How does a binder grip a surface that offers small side chains and exposed backbone alongside charged groups? This site on the heat shock protein HslJ, from Pseudomonadota, mixes alanines and an aromatic ring with arginines and aspartates, spread over strands and loops. A binder must cover the nonpolar parts without leaving polar groups buried and unpaired.

The binder here is a nanobody, and both chains are numbered sequentially. All structures and binding changes come from a model's predictions for each variant, and none is measured.

Target sequence: MRRSTALSLALATTLACAAGAARSAETISGGEWLVIAQDGVRVSYEASFAIDADGQISGKAPCNRYFGPNQAELPALALTAIASTRMACDRMADEHAYLTALGAMTGAEIRGETLVLTGPDDSSLEFSRDPGSKSLVCDTCGG

Starting nanobody: EVQLVESGGGVVQPGGSLRLSCVASRIDDDDWVMAWYRQTPGNQRDWLATILADGSTLYADSVKGRFTVSRDNAKNTVYLQMNSLRPEDTALYYCRDQENGYWGQGTLVTVSS

Edits are always to the binder and are made on the reference, the best design so far, which is initially the starting nanobody.

## Design 1

Would the L52T, S56E and R96W variant be predicted to bind less well than the reference?

Result: Yes, less well. In the reference, CDR2's Leu52 rests on target Ala83, Ser56 grazes target Arg86, and CDR3's Arg96 forms a salt bridge with target Asp52 while touching target Gln56. Tryptophan cannot keep that charge pairing, which may matter, but the variant has no reliable placement from which to read new contacts.

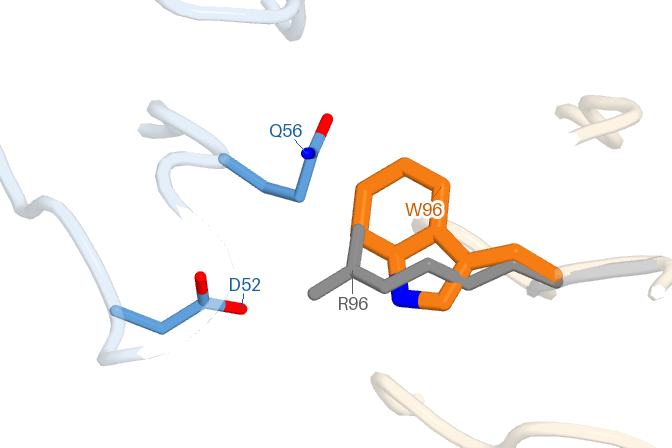
R96W is laid onto the earlier design's pose near target Asp52 and Gln56, with the old side chain gray, the new one orange and target residues blue. Dashes in these pictures mark polar contacts in a single prediction; the description keeps to bonds found in a majority of the models.

## Design 2

True or false: D54Y with R96T makes the nanobody a weaker predicted binder.

Result: True, it becomes weaker. Binder Asp54, in CDR2, pairs with target Arg86, so these edits remove charged partners for both that arginine and target Asp52. Neutral replacements plausibly anchor the loops less well, and the model finds no convincing pose.

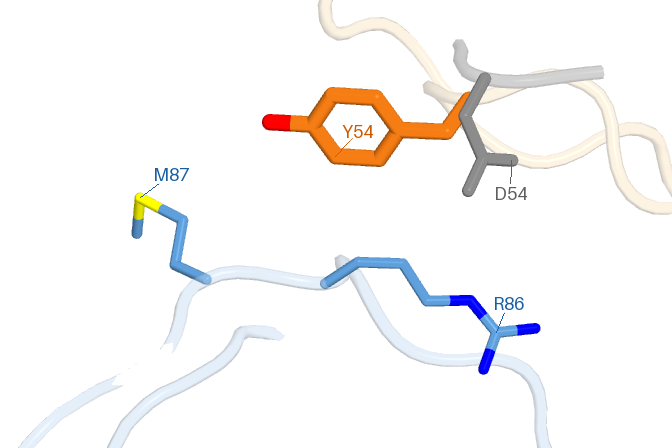
D54Y is overlaid on the earlier pose beside target Arg86 and Met87.

## Design 3

True or false: S56Y with R96Y strengthens predicted binding.

Result: False; it gets weaker. Tyrosine adds bulk where binder Ser56 only brushes the target, and it cannot reproduce Arg96's attraction to target Asp52. The complex is too uncertain to show which edit does the harm.

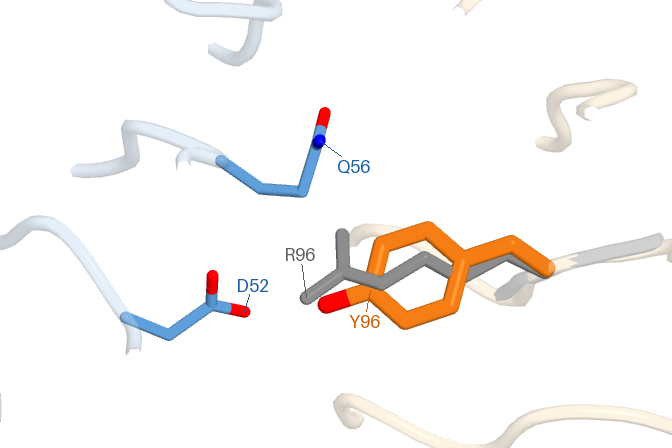
R96Y is superimposed on the earlier pose near target Asp52 and Gln56.

## Design 4

Would D29P, V33T and L52M be expected to weaken binding relative to the reference?

Result: No, predicted binding is about the same. In CDR1, neither Asp29 nor Pro29 holds a steady contact, and Thr33 meets target Phe67 as the similarly shaped valine does. Met52 takes over leucine's nonpolar contact with target Ala83. With nothing evident gained, the starting design remains the reference.

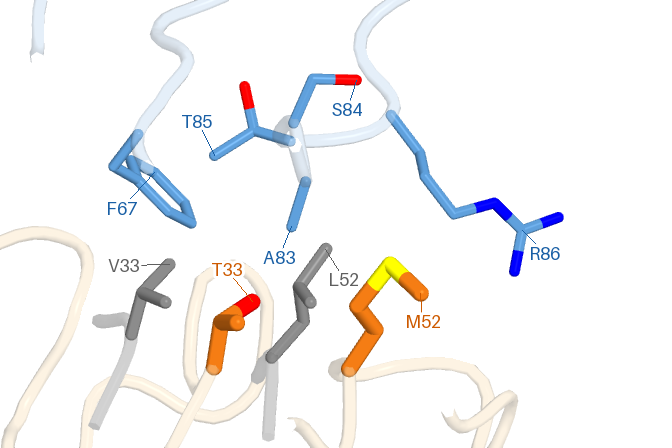
L52M and V33T are shown with target Phe67 and Ala83 through Arg86.

## Design 5

True or false: L52A, D54P and R96N together weaken modelled binding.

Result: True. Alanine shortens the side chain covering target Ala83, proline constrains CDR2 and removes the charge facing target Arg86, and asparagine gives up the salt bridge to target Asp52. Any of these could contribute, and no dependable pose emerges.

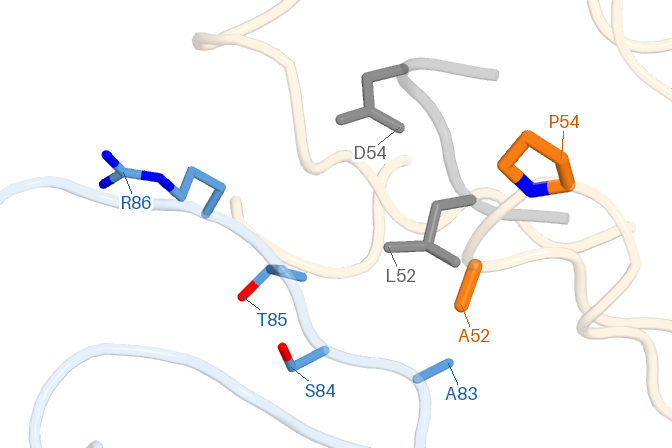
L52A and D54P are shown beside target Ala83 through Arg86.

## Design 6

True or false: D31P, S56R and R96Y improve predicted binding.

Result: False; it weakens, and the placement is uncertain. CDR1's Asp31 lies against target Thr85 in the reference, and proline may reshape that loop. Arg56 would put positive charge near target Arg86, while Tyr96 again forfeits the pairing with target Asp52.

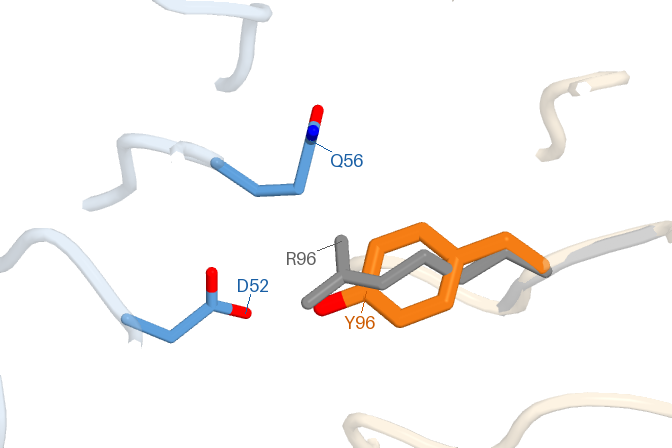
R96Y is laid over the earlier pose beside target Asp52 and Gln56.

## Design 7

Would the L52Y and L58F variant bind less well than the reference in the model?

Result: Yes, it is predicted to bind less well. These CDR2 leucines both touch target Ala83, and Leu58 also covers target Ala81. Introducing both rings may crowd that patch, although no trustworthy pose is available to confirm it.

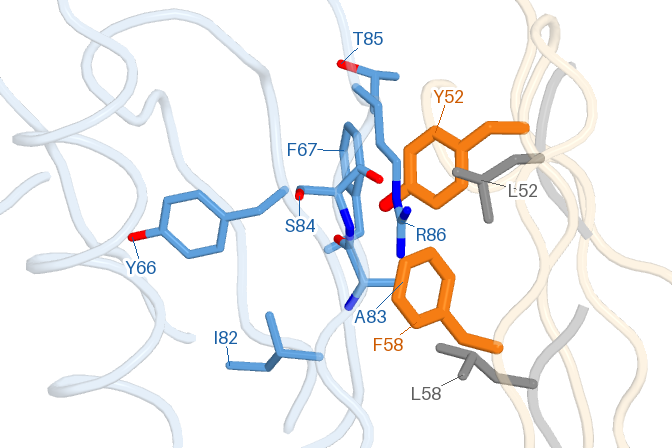
L52Y and L58F are shown with target Phe67 and Ile82 through Arg86.

## Design 8

True or false: L52Y with E99Y lowers predicted affinity.

Result: True, it falls. Glu99, in CDR3, lies against target Arg65 and Phe67 in the reference, but the variant cannot be placed with confidence. Both designs containing Tyr52 lose ground, hinting that a ring fits poorly there, though neither tests it alone.

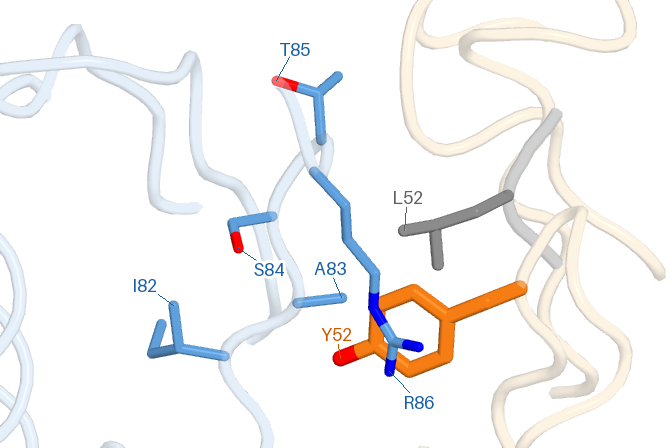
L52Y is shown beside target Ile82 through Arg86.

## Design 9

True or false: V33I with L52Q strengthens predicted binding.

Result: True, it improves greatly. Ile33 keeps valine's contact with target Phe67, and its larger side chain also reaches target Ala83 and Ser84. Gln52 still lies against Ala83, while its amide adds hydrogen bonds to target Arg86 and the backbone of Ser84, which leucine's side chain cannot make.

A salt bridge between framework Arg45 and target Asp54 disappears, apparently outweighed by the closer fit. Both edits carry forward in the new reference and share the credit.

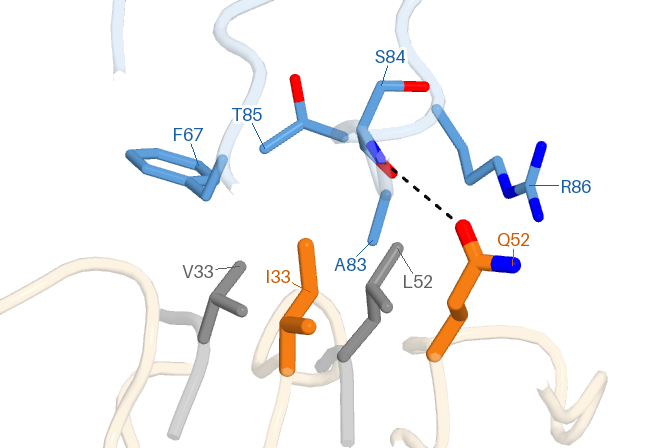
L52Q and V33I are shown against target Phe67 and Ala83 through Arg86.

## Design 10

Would the Q98V and E99I variant be expected to bind less well than the reference?

Result: No, it is predicted to bind better. Both CDR3 positions keep touching target Phe67, now with nonpolar side chains that probably suit the ring better. Ile99 also reaches target Thr85, and its backbone hydrogen-bonds to target Arg65. Elsewhere, binder Asp31 gains a hydrogen bond to the backbone of target Arg86. This design becomes the reference.

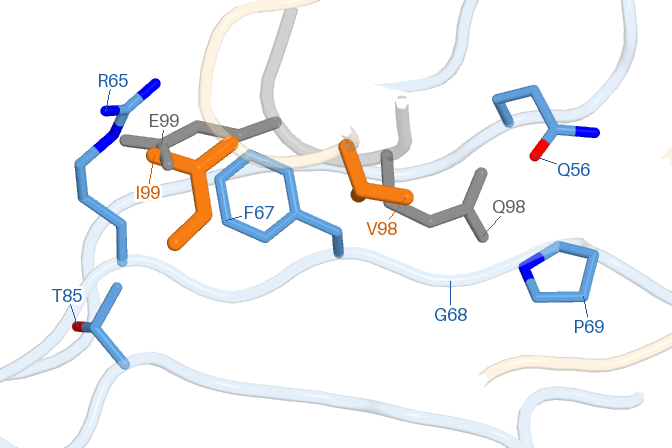
E99I and Q98V are shown with target Arg65, Phe67 and Thr85.

## Design 11

True or false: D29S, A53S and I99P make a weaker predicted binder.

Result: True. Position 29 stays without a steady contact, and Ser53 in CDR2 loses alanine's faint touch on target Arg86. Pro99 still meets target Phe67 but loses Thr85 and the backbone hydrogen bond to Arg65. Proline's short, constrained ring is a plausible cause, and the reference stands.

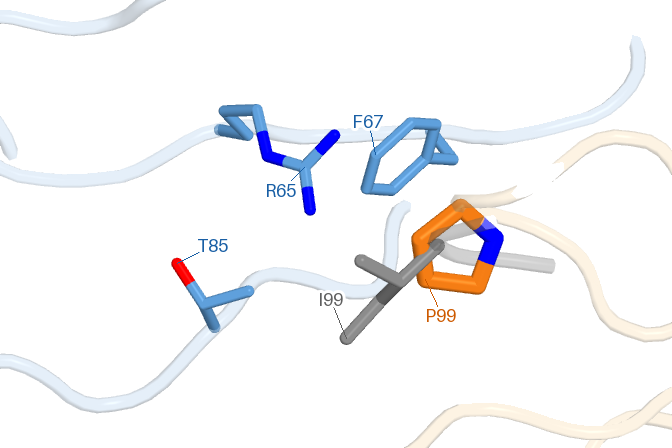
I99P is shown beside target Arg65, Phe67 and Thr85.

## Design 12

True or false: L58I with I99E strengthens modelled binding.

Result: False; it gets much weaker. Ile58 touches target Ala81 just as leucine does. Glu99 retains target Phe67 but loses Thr85 and the bond to Arg65, and binder Asp31 loses its bond to the target backbone. Binder Asp54 regains a salt bridge with target Arg86, yet that does not compensate. The losses suggest that isoleucine at 99 helps seat the interface, though L58I may contribute to the drop.

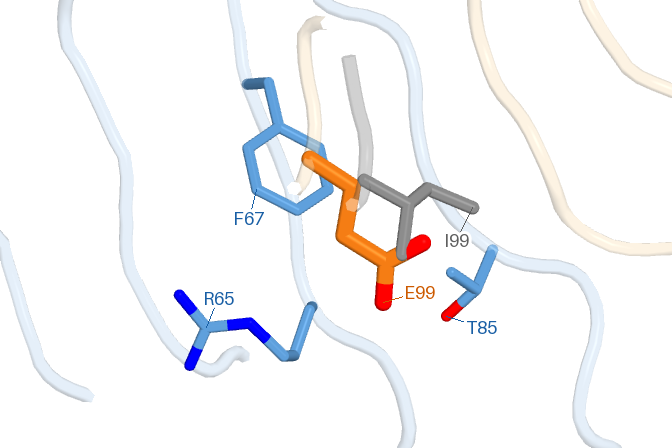
I99E is shown near target Arg65, Phe67 and Thr85.

## Design 13

Would D29S, S56I and L58Y leave predicted binding weaker than in the reference?

Result: No, it becomes stronger. Positions 29 and 56 make no lasting contact before or after. Where Leu58 now touches only target Ala81, Tyr58 spreads across Ala81, Ile82 and Ala83 and hydrogen-bonds to the Ile82 backbone. A flat ring with a polar tip suits small side chains and accessible backbone, making this the likeliest source of the gain. All three edits enter the reference.

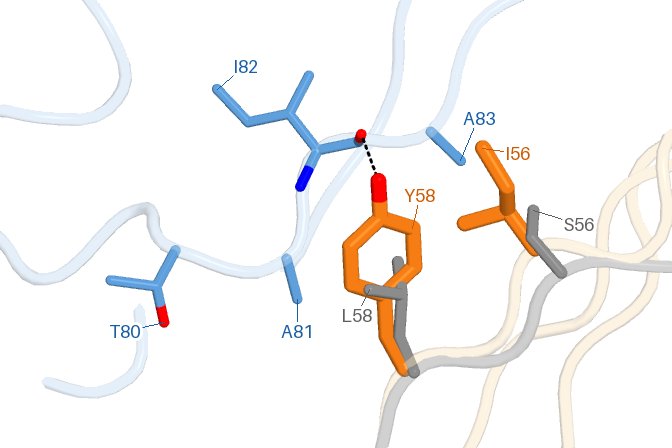
L58Y and S56I are shown with target Thr80 through Ala83.

## Design 14

True or false: D31Y with D54L reduces predicted affinity.

Result: True, and by a wide margin. In the reference, binder Asp31 touches target Thr85 and Arg86 and hydrogen-bonds to the Arg86 backbone, while binder Asp54 rests against that arginine. Replacing both with larger, neutral side chains probably spoils fit and charge complementarity, and the model no longer settles on a pose.

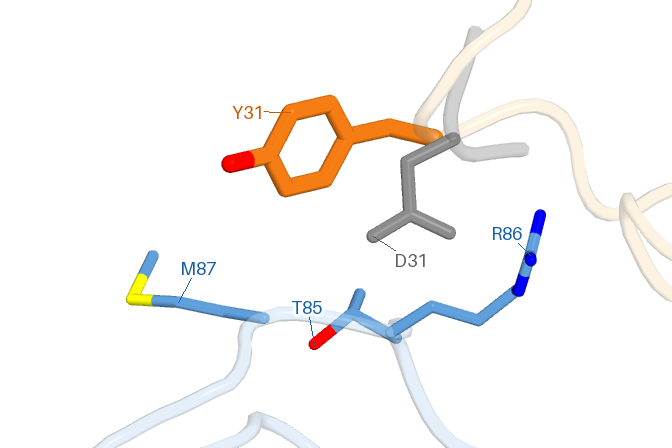
D31Y is overlaid on the earlier pose near target Thr85, Arg86 and Met87.

## Design 15

True or false: Y58S with R96N improves predicted binding.

Result: False; it weakens sharply, leaving no credible pose. Serine is too small to reproduce Tyr58's coverage of target Ala81 through Ala83. Binder Arg96 by now only skims target Gln56, so losing the ring seems the likelier cause, although every design replacing Arg96 has fared worse.

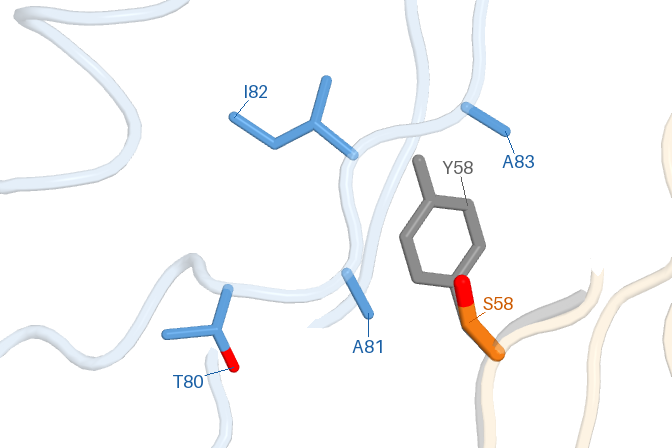
Y58S is superimposed on the earlier pose beside target Thr80 through Ala83.

## Design 16

Would the I33L and Y58F variant be predicted to bind less well than the reference?

Result: Yes, less well. Leu33 keeps isoleucine's contacts with target Phe67, Ala83 and Ser84, and Phe58 still covers target Ala81 through Ala83. What disappears is the hydrogen bond to the Ile82 backbone. That points to tyrosine's hydroxyl, although leucine's different branching could also matter.

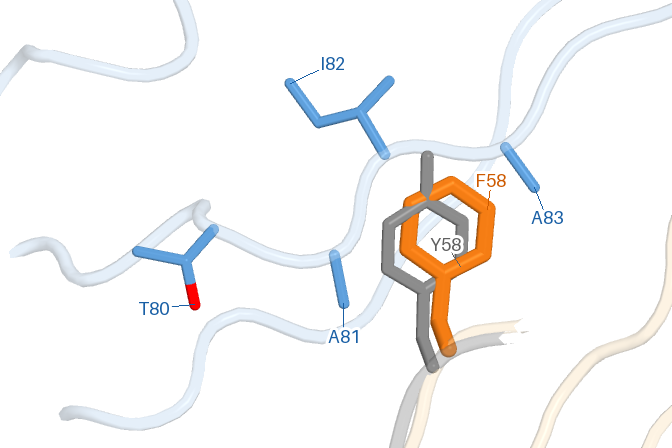
Y58F is shown beside target Thr80 through Ala83.

## What does this target want from a binder?

Design 13 is the best overall, with a confidently modelled interface and far better predicted binding than the start. It carries D29S, V33I, L52Q, S56I, L58Y, Q98V and E99I.

Final nanobody: EVQLVESGGGVVQPGGSLRLSCVASRIDSDDWIMAWYRQTPGNQRDWLATIQADGITYYADSVKGRFTVSRDNAKNTVYLQMNSLRPEDTALYYCRDVINGYWGQGTLVTVSS

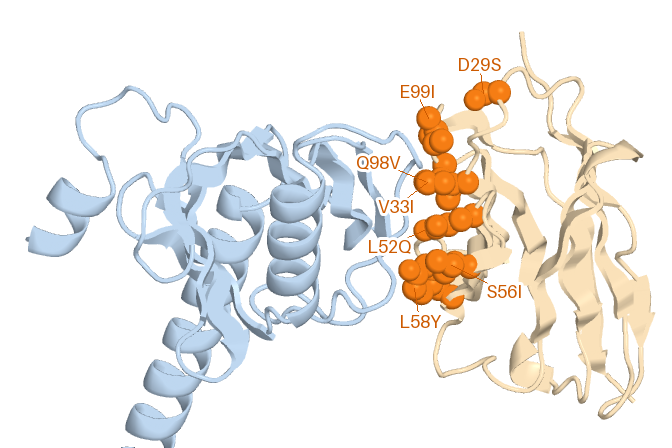
The whole final complex shows the target in pale blue and the binder in pale orange, with side chains that differ from the start as orange spheres.

The predictions favor branched nonpolar side chains around target Phe67, supplied by binder Ile33, Val98 and Ile99. Along the target loop from Ala81 to Arg86, they favor side chains that both cover the surface and hydrogen-bond to its backbone: Tyr58 at target Ile82, Gln52 at Ser84 and Asp31 at Arg86.

Binder Asp54 stays against target Arg86. Framework Tyr37 hydrogen-bonds to target Gln56, and Trp47 covers target Pro69, Gln71 and Ala81, though neither is varied here.

The predictions argue against tyrosine at binder position 52, proline or glutamate at 99, and losing the ring or hydroxyl at 58. They also discourage replacing Asp31, Asp54 or Arg96. Because edits always come in groups, these preferences are inferences, but together they favor close nonpolar coverage secured by hydrogen bonds to the target's backbone.